Substitutions in a helical minibinder against a VPS37 C-terminal domain-containing protein

The target was a VPS37 C-terminal domain-containing protein from Leucosporidium creatinivorum, or possibly one domain of it, with the sequence: MQNSDLDALLAQLRQSQDAPPAPAPAPAPPTQLQPAPSQAQLDALLSSLSPAAPTSRTRDVTTLSFPESIPILQSLALDSHFLASVVRLRERQDEEEVKLRDERAKIEQECKRKGLSAPAVSSKLRLWDREALARWKKLQGDQQVQLQELGVPTFYRTRNESALKKQERVMSVLLGFLDDEQD

The starting design was a minibinder of 69 residues: NKEKEKLMKFARKQFNEVFKKLLEMEKEVKKEAKKSGSISEEEITDIFDDLFVILVQFYIKIMKKIRRL

Folding the sequences together gives this model.
Amino acid sequence: MQNSDLDALLAQLRQSQDAPPAPAPAPAPPTQLQPAPSQAQLDALLSSLSPAAPTSRTRDVTTLSFPESIPILQSLALDSHFLASVVRLRERQDEEEVKLRDERAKIEQECKRKGLSAPAVSSKLRLWDREALARWKKLQGDQQVQLQELGVPTFYRTRNESALKKQERVMSVLLGFLDDEQD
Amino acid sequence: NKEKEKLMKFARKQFNEVFKKLLEMEKEVKKEAKKSGSISEEEITDIFDDLFVILVQFYIKIMKKIRRL
């Protein structure tokens, strides 16, 4: 029940939430507009995947396949306000991770200062790790809703492993766009 | 720079062609797997989604390199 155990848990949860293979996002929104697939290509792909002339709601945005989400992600990446929102969400994750890590270290130091036995220290750290996991899962769920409200396909509050894997792939693509904007 | 824009347009066209080909390939593989029953559609989707991630990440890297020319 060392700090490395909590770090491993948080890294695993961060991996499952958004699969951030890219470096940390830049804090400033990108000002450069990137070339994107043409609007005609985006329209053609969306038309082939949905009935002709659907209403503004396909309802399938949260249930889109991963390839169906890619043109939408490319379009979202052109919006600097959207990218800034994604950066802010990542910053919130980083802040929470630091808070959880710091609180664990504080608990461990207090237990040792009070002269608690090694088993007693281990027991208290296990209780904290369960609480930390719950706080992290709550943050994860809140951010799924925030991404859904931003129009990111495949995002909704869920713990389903298949859905989380699809969301992880979507975030991997988005973080790729953020890293590209560091130019 | 006209040469940079030309190269970016070419790369985007190639990406769209490969993307379309992967969609067609996934459809055909699912069709054949349905006949044999050996691999589920979910497994095939999972494999192809990994390929789509790789393709998009590769495209993003190429576009970044071209912009820096």

All structures and binding outcomes described here were computed by a model that predicts structure, and none was measured experimentally.

The site combined a hydrophobic surface, including target L45, F66, P67, I70, V173 and F177, with basic K165 and R169 on one side and acidic D179 and D180 on the other. The binder's second helix made most of the starting contacts. Its D46, D49 and D50 met the basic residues, F52, V53, V56 and I60 lay along the middle, Q57 hydrogen-bonded to target S172, and K64 and R67 reached the acidic residues. The first helix contributed F19 and L23. Each step was made on, and compared with, the working design, meaning the best design up to that point.

1. K64E was predicted to bind far worse than the starting design. Binder K64, late in the second helix, had formed a salt bridge with target D179 and rested against D180. The glutamate kept neither contact and lay near the like charge of target D183. The pose shifted, and although binder V56 gained contact with target F177, this apparently could not offset placing a negative charge beside an acidic stretch. K64 was retained.

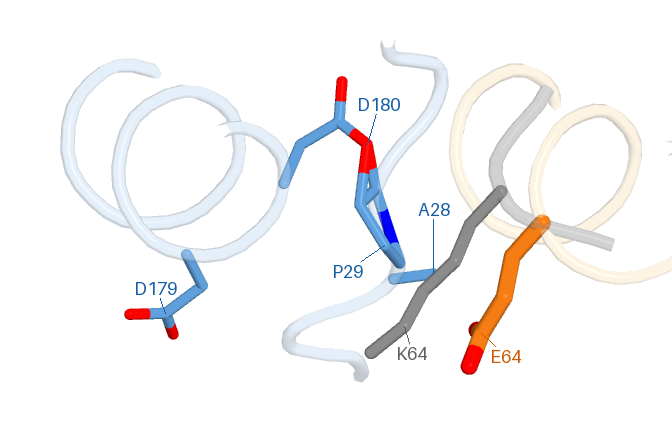
K64E beside target A28, P29, D179 and D180, with the old side chain in gray, the new one in orange and the target's residues in blue. These views use one predicted model apiece and draw its polar contacts as dashes; the description keeps to bonds found in a majority of the models.

2. With D50Y, predicted affinity fell sharply. The aspartate, on the second helix, had formed a salt bridge with target R169, whereas the tyrosine found no lasting partner and the binder took up a different pose. A bulky, neutral ring probably could not replace the charge pairing that had helped to position the helix. The substitution was discarded.

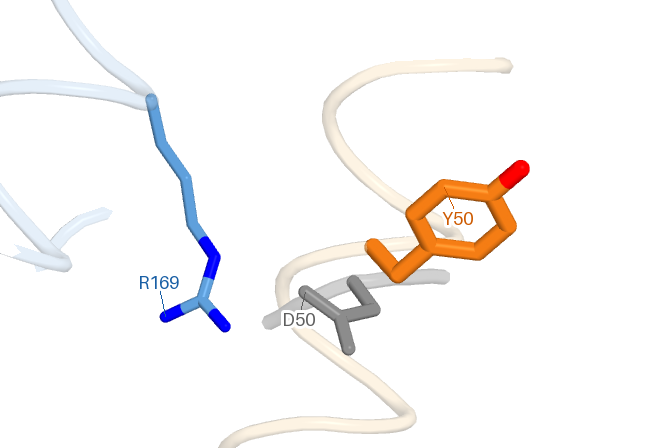
D50Y, shown with target R169.

3. The predicted effect of D49I was strongly negative. Binder D49 had lain against target F66 and R169 and formed a salt bridge with the arginine. Isoleucine might seem a suitable neighbour for a phenylalanine, but the variant could not be placed on the target with confidence. Loss of the charge was a plausible cause, though there were no reliable new contacts to examine, and D49 stayed.

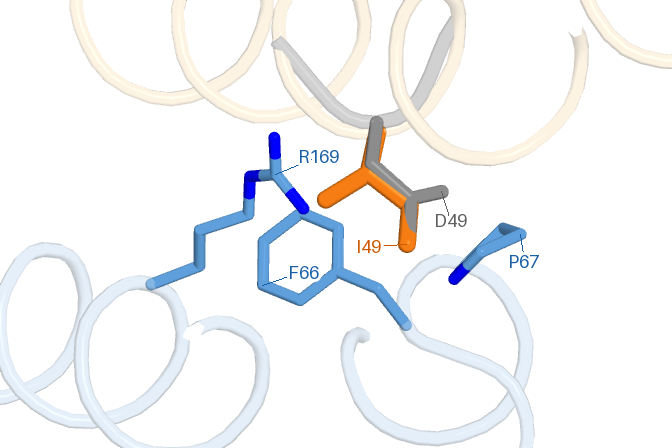
D49I laid onto the earlier design's pose, near target F66, P67 and R169.

4. D46Q and K64N, made together, were expected to hurt binding severely. Binder D46 had packed against target K165, formed salt bridges with K165 and R169, and made a backbone hydrogen bond to R169, while binder K64 had paired with target D179. Neutral amides removed the charge at both ends of this helical face, and no dependable pose emerged. The damage could not be apportioned between the substitutions, and neither was kept.

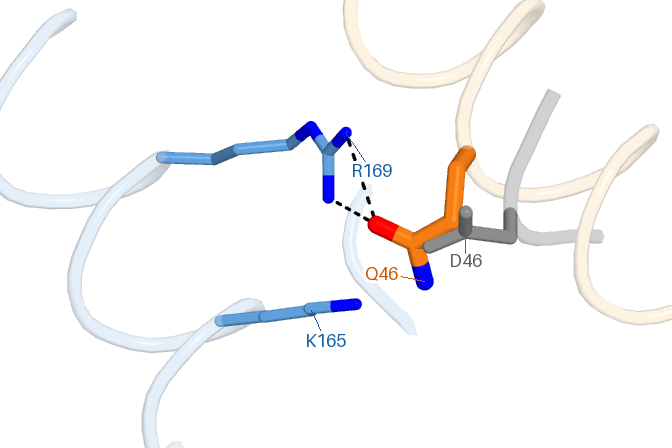
D46Q, shown with target K165 and R169.

5. D49S lowered predicted affinity by a wide margin. The serine still touched target R169, but lacked the aspartate's salt bridge and its contact with F66. In the shifted pose, binder F15 and N16 met target L49 and binder K20 met target L46, while binder Q57 lost its hydrogen bond to target S172. A small polar group thus seemed an inadequate replacement for the carboxylate, despite the added first-helix contacts, and it was rejected.

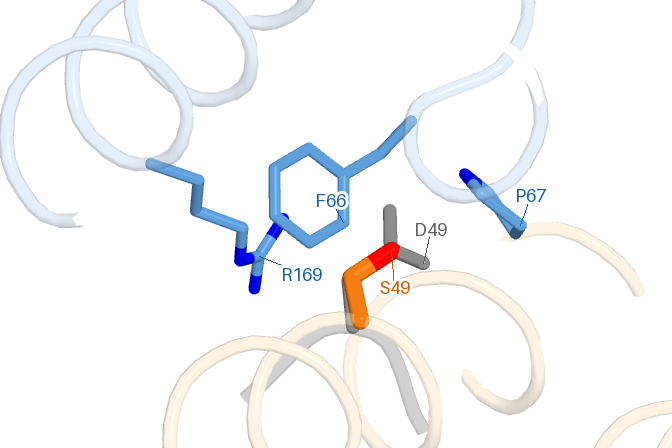
D49S among target F66, P67 and R169.

6. D49E was predicted to bind far worse, although it preserved the charge. Where aspartate had fitted against target F66 and R169, glutamate, longer by one methylene group, gave no trustworthy pose. Charge alone therefore could not explain the results at binder position 49. Taken with isoleucine and serine, this suggested a need for a carboxylate at the particular reach of aspartate. The starting design remained the working design.

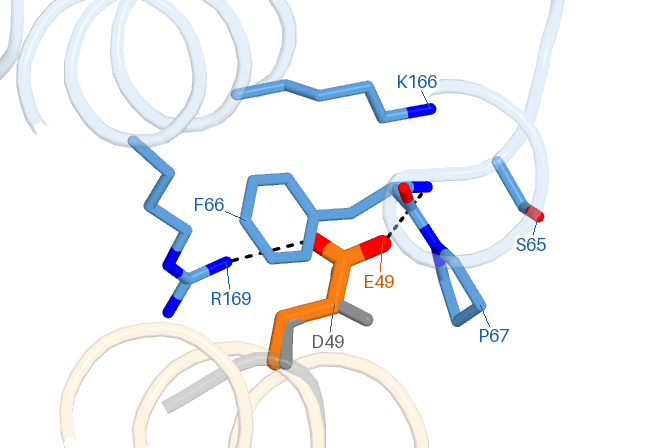
D49E with target S65, F66, P67, K166 and R169.

7. The pair F19Y and V53N had a negative predicted effect. On the first helix, F19 had packed against target L45, P67 and I70; in the shifted pose, the tyrosine retained only P67, adding a hydrogen bond to its backbone. On the second helix, V53 had touched target F66 and R169, and the asparagine retained only F66. Added polarity may have cost more in packing than the hydrogen bond returned, but neither substitution was tested alone. Both were set aside.

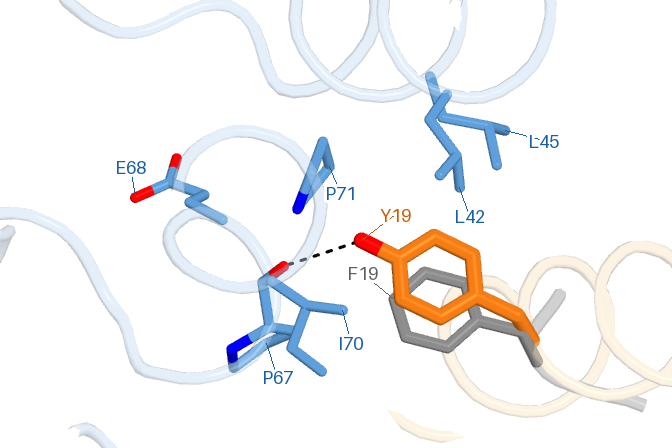
F19Y surrounded by target L42, L45, P67, E68, I70 and P71.

8. Predicted affinity rose with Q57L. The glutamine, on the second helix, had hydrogen-bonded to target S172, whereas the leucine only grazed target P23, S172, V173 and G176 as the pose shifted. Such light contacts did not clearly explain the gain. Possibly a nonpolar side chain was easier to shield from water there, or allowed the helix to settle more favourably. Q57L entered the working design.

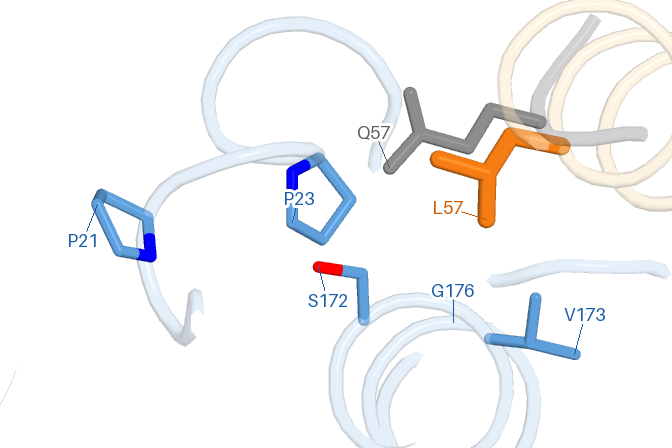
Q57L near target P21, P23, S172, V173 and G176.

9. D49L combined with V53I brought a steep fall in predicted affinity. Both original binder residues had contacted target F66 and R169, the aspartate also through a salt bridge to R169, and the variant had no reliable placement. The earlier results at position 49 made loss of the aspartate the likelier cause, although the effect of V53I was not isolated. The working design was unchanged.

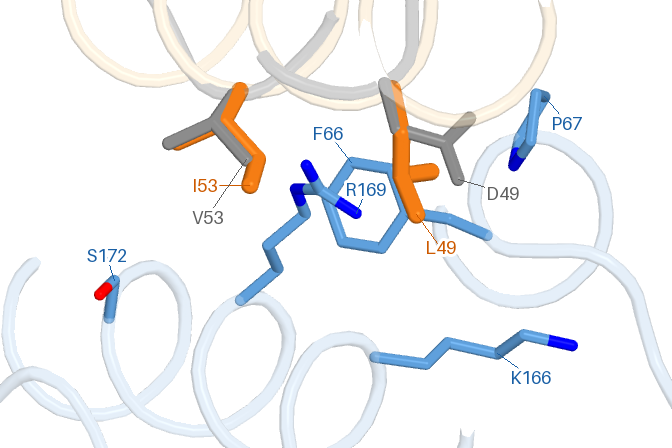
D49L and V53I laid onto the earlier design's pose, with target F66, P67, K166, R169 and S172.

10. F19Q and F52Q together left predicted binding about the same. In the working design, binder F19 had packed against target L42, P67 and I70, and its replacement merely brushed I70. On the second helix, glutamine at position 52 kept the phenylalanine's contacts with target F66 and P67, despite a shift in pose. Neither aromatic ring appeared indispensable, though opposing effects could have cancelled. The pair was not carried forward.

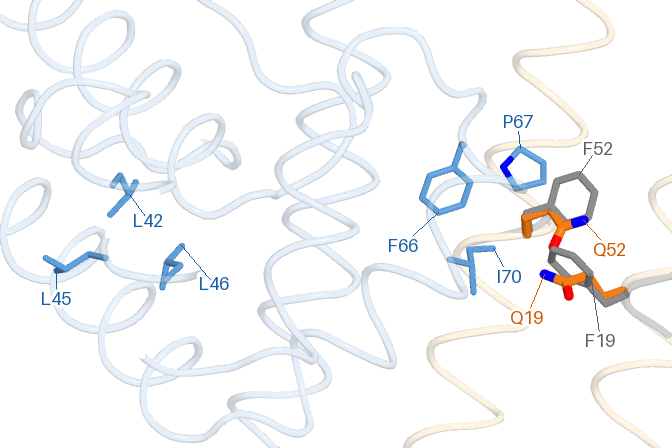
F52Q and F19Q with target L42, L45, L46, F66, P67 and I70.

11. R12Q with F52I was predicted to bind better. Binder position 12, on the first helix, had no persistent target contact as either residue. At position 52, isoleucine preserved the packing against target F66 and P67 and, with a shift in pose, also reached I70. A compact, branched side chain may have fitted this hydrophobic patch better than the ring, but a contribution from R12Q, for instance through overall charge, could not be excluded. Both joined Q57L in the working design.

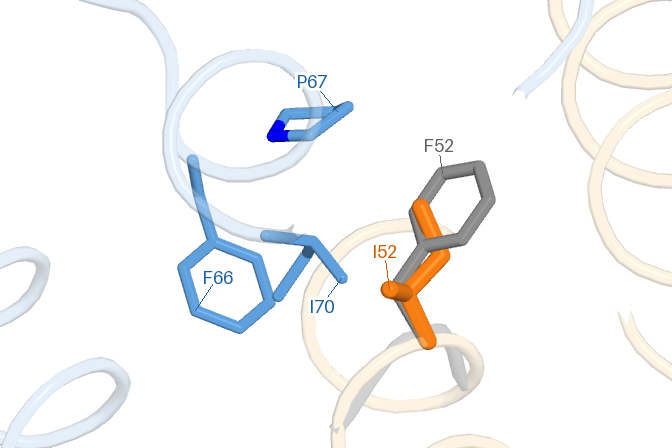
F52I against target F66, P67 and I70, with the old binder laid onto the new pose.

12. E26Q and E42V had an essentially neutral predicted effect. These binder positions, on the first and second helices respectively, made no stable contact with the target before or after substitution. The pose moved and binder K64 gained contact with target D183, without evident benefit. Unlike the aspartates facing target R169, these acidic residues seemed dispensable, but the substitutions were not adopted.

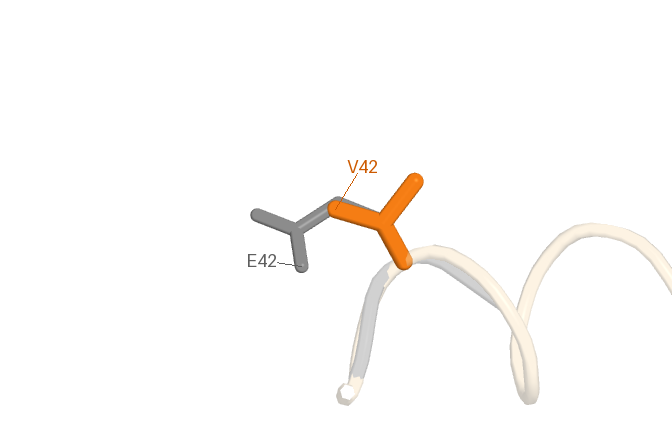
E42V, with the old binder laid onto the new pose and no target residue close enough to be drawn.

13. After K20N and K27N, predicted affinity hardly changed. Neither first-helix lysine had engaged the target consistently in the working design, and neither asparagine did so in the shifted pose. There was presumably little interaction to lose at these positions, and the lysines were left in place.

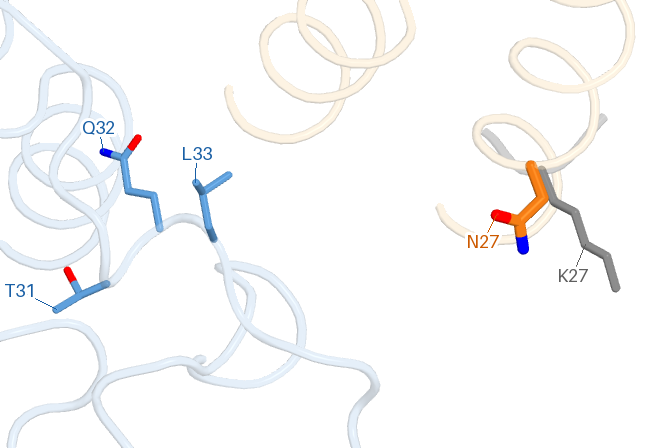
K27N, shown with target T31, Q32 and L33.

14. The predicted effect of V53L and V56M was positive. Leucine at binder position 53 kept the valine's contacts with target F66 and R169 and added S172. Methionine at position 56 kept target I70 and V173 and extended to Q74 and F177. The pose shifted, and binder L23 also gained contact with target L46. The longer side chains probably filled space that the valines had left open, and both generally suit a helix better than valine does. Their separate contributions were unresolved, and both passed into the working design.

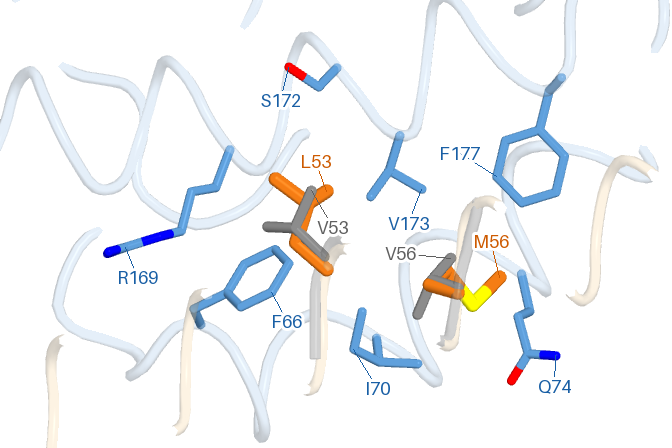
V53L and V56M with target F66, I70, Q74, R169, S172, V173 and F177, the old binder laid onto the new pose.

15. N16A together with D46S was expected to hurt binding. On the first helix, N16 had lacked a regular partner, and the alanine made only glancing contact with target L45 and L46. Serine at binder position 46 hydrogen-bonded to target K165 and R169 and kept the backbone hydrogen bond, but lost the aspartate's salt bridges. As the pose shifted, binder R68 paired with target D183 and binder I52 lost target I70. Exchanging charge pairs for neutral hydrogen bonds was the more probable cause, although it was not isolated, and the pair was dropped.

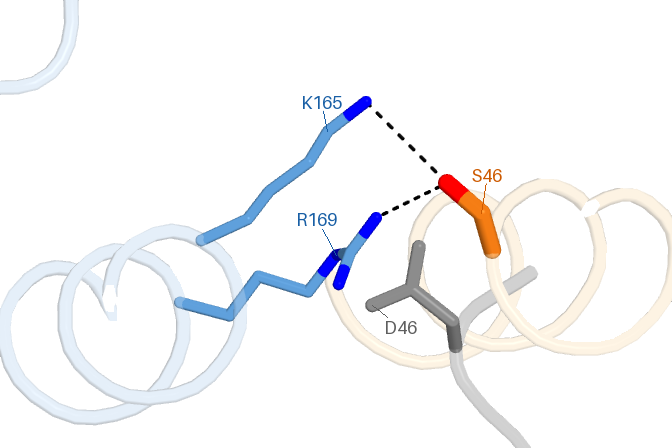
D46S beside target K165 and R169.

16. K13A and Q14T were expected neither to help nor to hurt appreciably. Binder K13 had only skimmed target Q17, and binder Q14 had made no sustained contact. The pose shifted, and neither replacement engaged the target, consistent with a peripheral role for this part of the first helix. The working design stood.

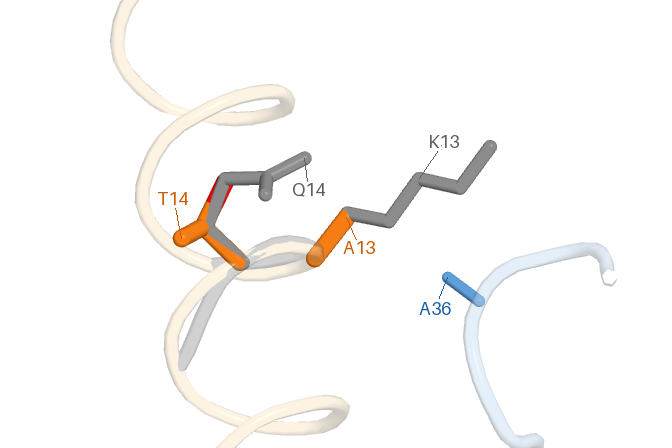
K13A and Q14T near target A36, with the old binder laid onto the new pose.

17. K27R was predicted to bind about as well as the working design. The first-helix lysine had by then come into faint contact with target S48 and L49, whereas the arginine held no steady contact in the shifted pose. Conserving the charge at the margin of the interface apparently mattered little, and the substitution was not retained.

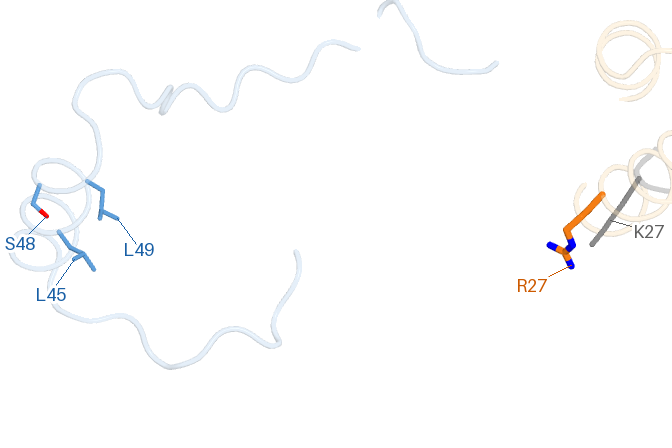
K27R alongside target L45, S48 and L49.

18. With L53P, predicted affinity fell greatly. The leucine had packed against target F66, R169 and S172, while the proline touched F66 and V173. The pose shifted, bringing binder F15 and Y59 against target Q74 and removing the hydrogen bond from binder K64 to the backbone of target G176. Proline lacks the amide hydrogen needed within a helix, so it probably distorted the main binding helix as well as giving up packing. L53 was kept.

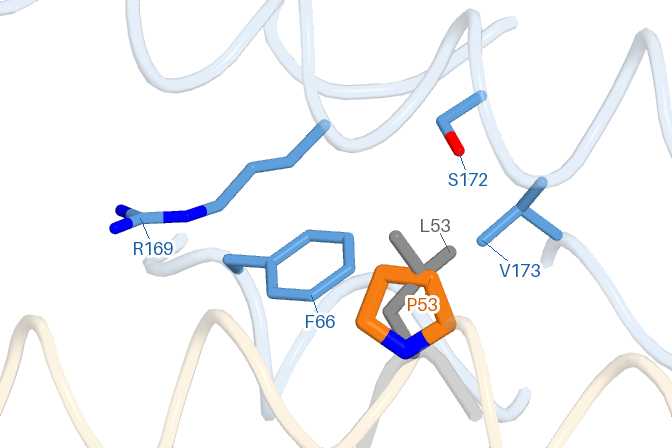
L53P with target F66, R169, S172 and V173, the old binder laid onto the new pose.

The best design overall was that of step 14, carrying R12Q, F52I, V53L, V56M and Q57L. It was predicted to bind far better than the starting design, and its interface was modelled with confidence. Its sequence was: NKEKEKLMKFAQKQFNEVFKKLLEMEKEVKKEAKKSGSISEEEITDIFDDLILILMLFYIKIMKKIRRL

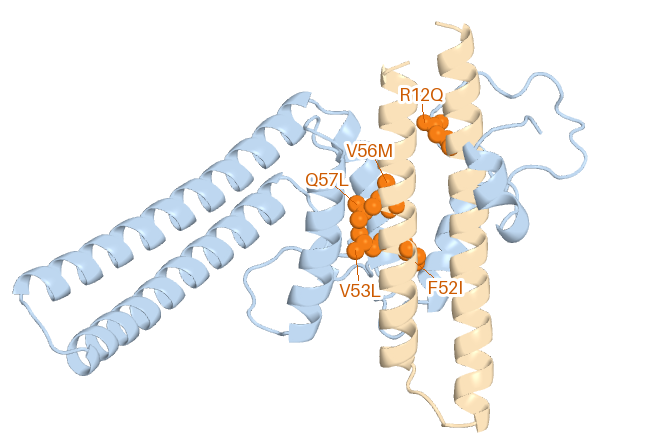
The whole final complex, with the target in pale blue, the binder in pale orange and the side chains that differ from the start as orange spheres.

The predictions favoured a binder helix that was acidic at one end of its binding face, hydrophobic in the middle and basic at the other end. Binder D46, D49 and D50 all formed salt bridges with target R169, and D46 also paired with K165. Position 49 appeared to need aspartate specifically, since even glutamate was poorly tolerated. Near the target's acidic tail, lysine was strongly preferred to glutamate at binder position 64. In the final model, that lysine hydrogen-bonded to the backbone of target G176 and L178 and packed against F177, in place of its original salt bridge.

Between these ends, the predictions favoured nonpolar, non-aromatic side chains: binder I52 against target F66, P67 and I70; L53 against F66, R169 and S172; and M56 against I70, Q74, V173 and F177. Each of these arrived in a paired substitution. Binder I60, which was never varied, covered target G176 and F177, and leucine was preferred to glutamine at position 57 despite making little contact. From the first helix, F19 and L23 added hydrophobic packing around target P67, whereas substitutions at binder positions 13, 14, 20, 26 and 27, and at 42 on the second helix, made little predicted difference. The changes to avoid, according to the predictions, were replacing the aspartates that faced target R169, placing an acid near the target's acidic tail, and introducing proline into the binding helix.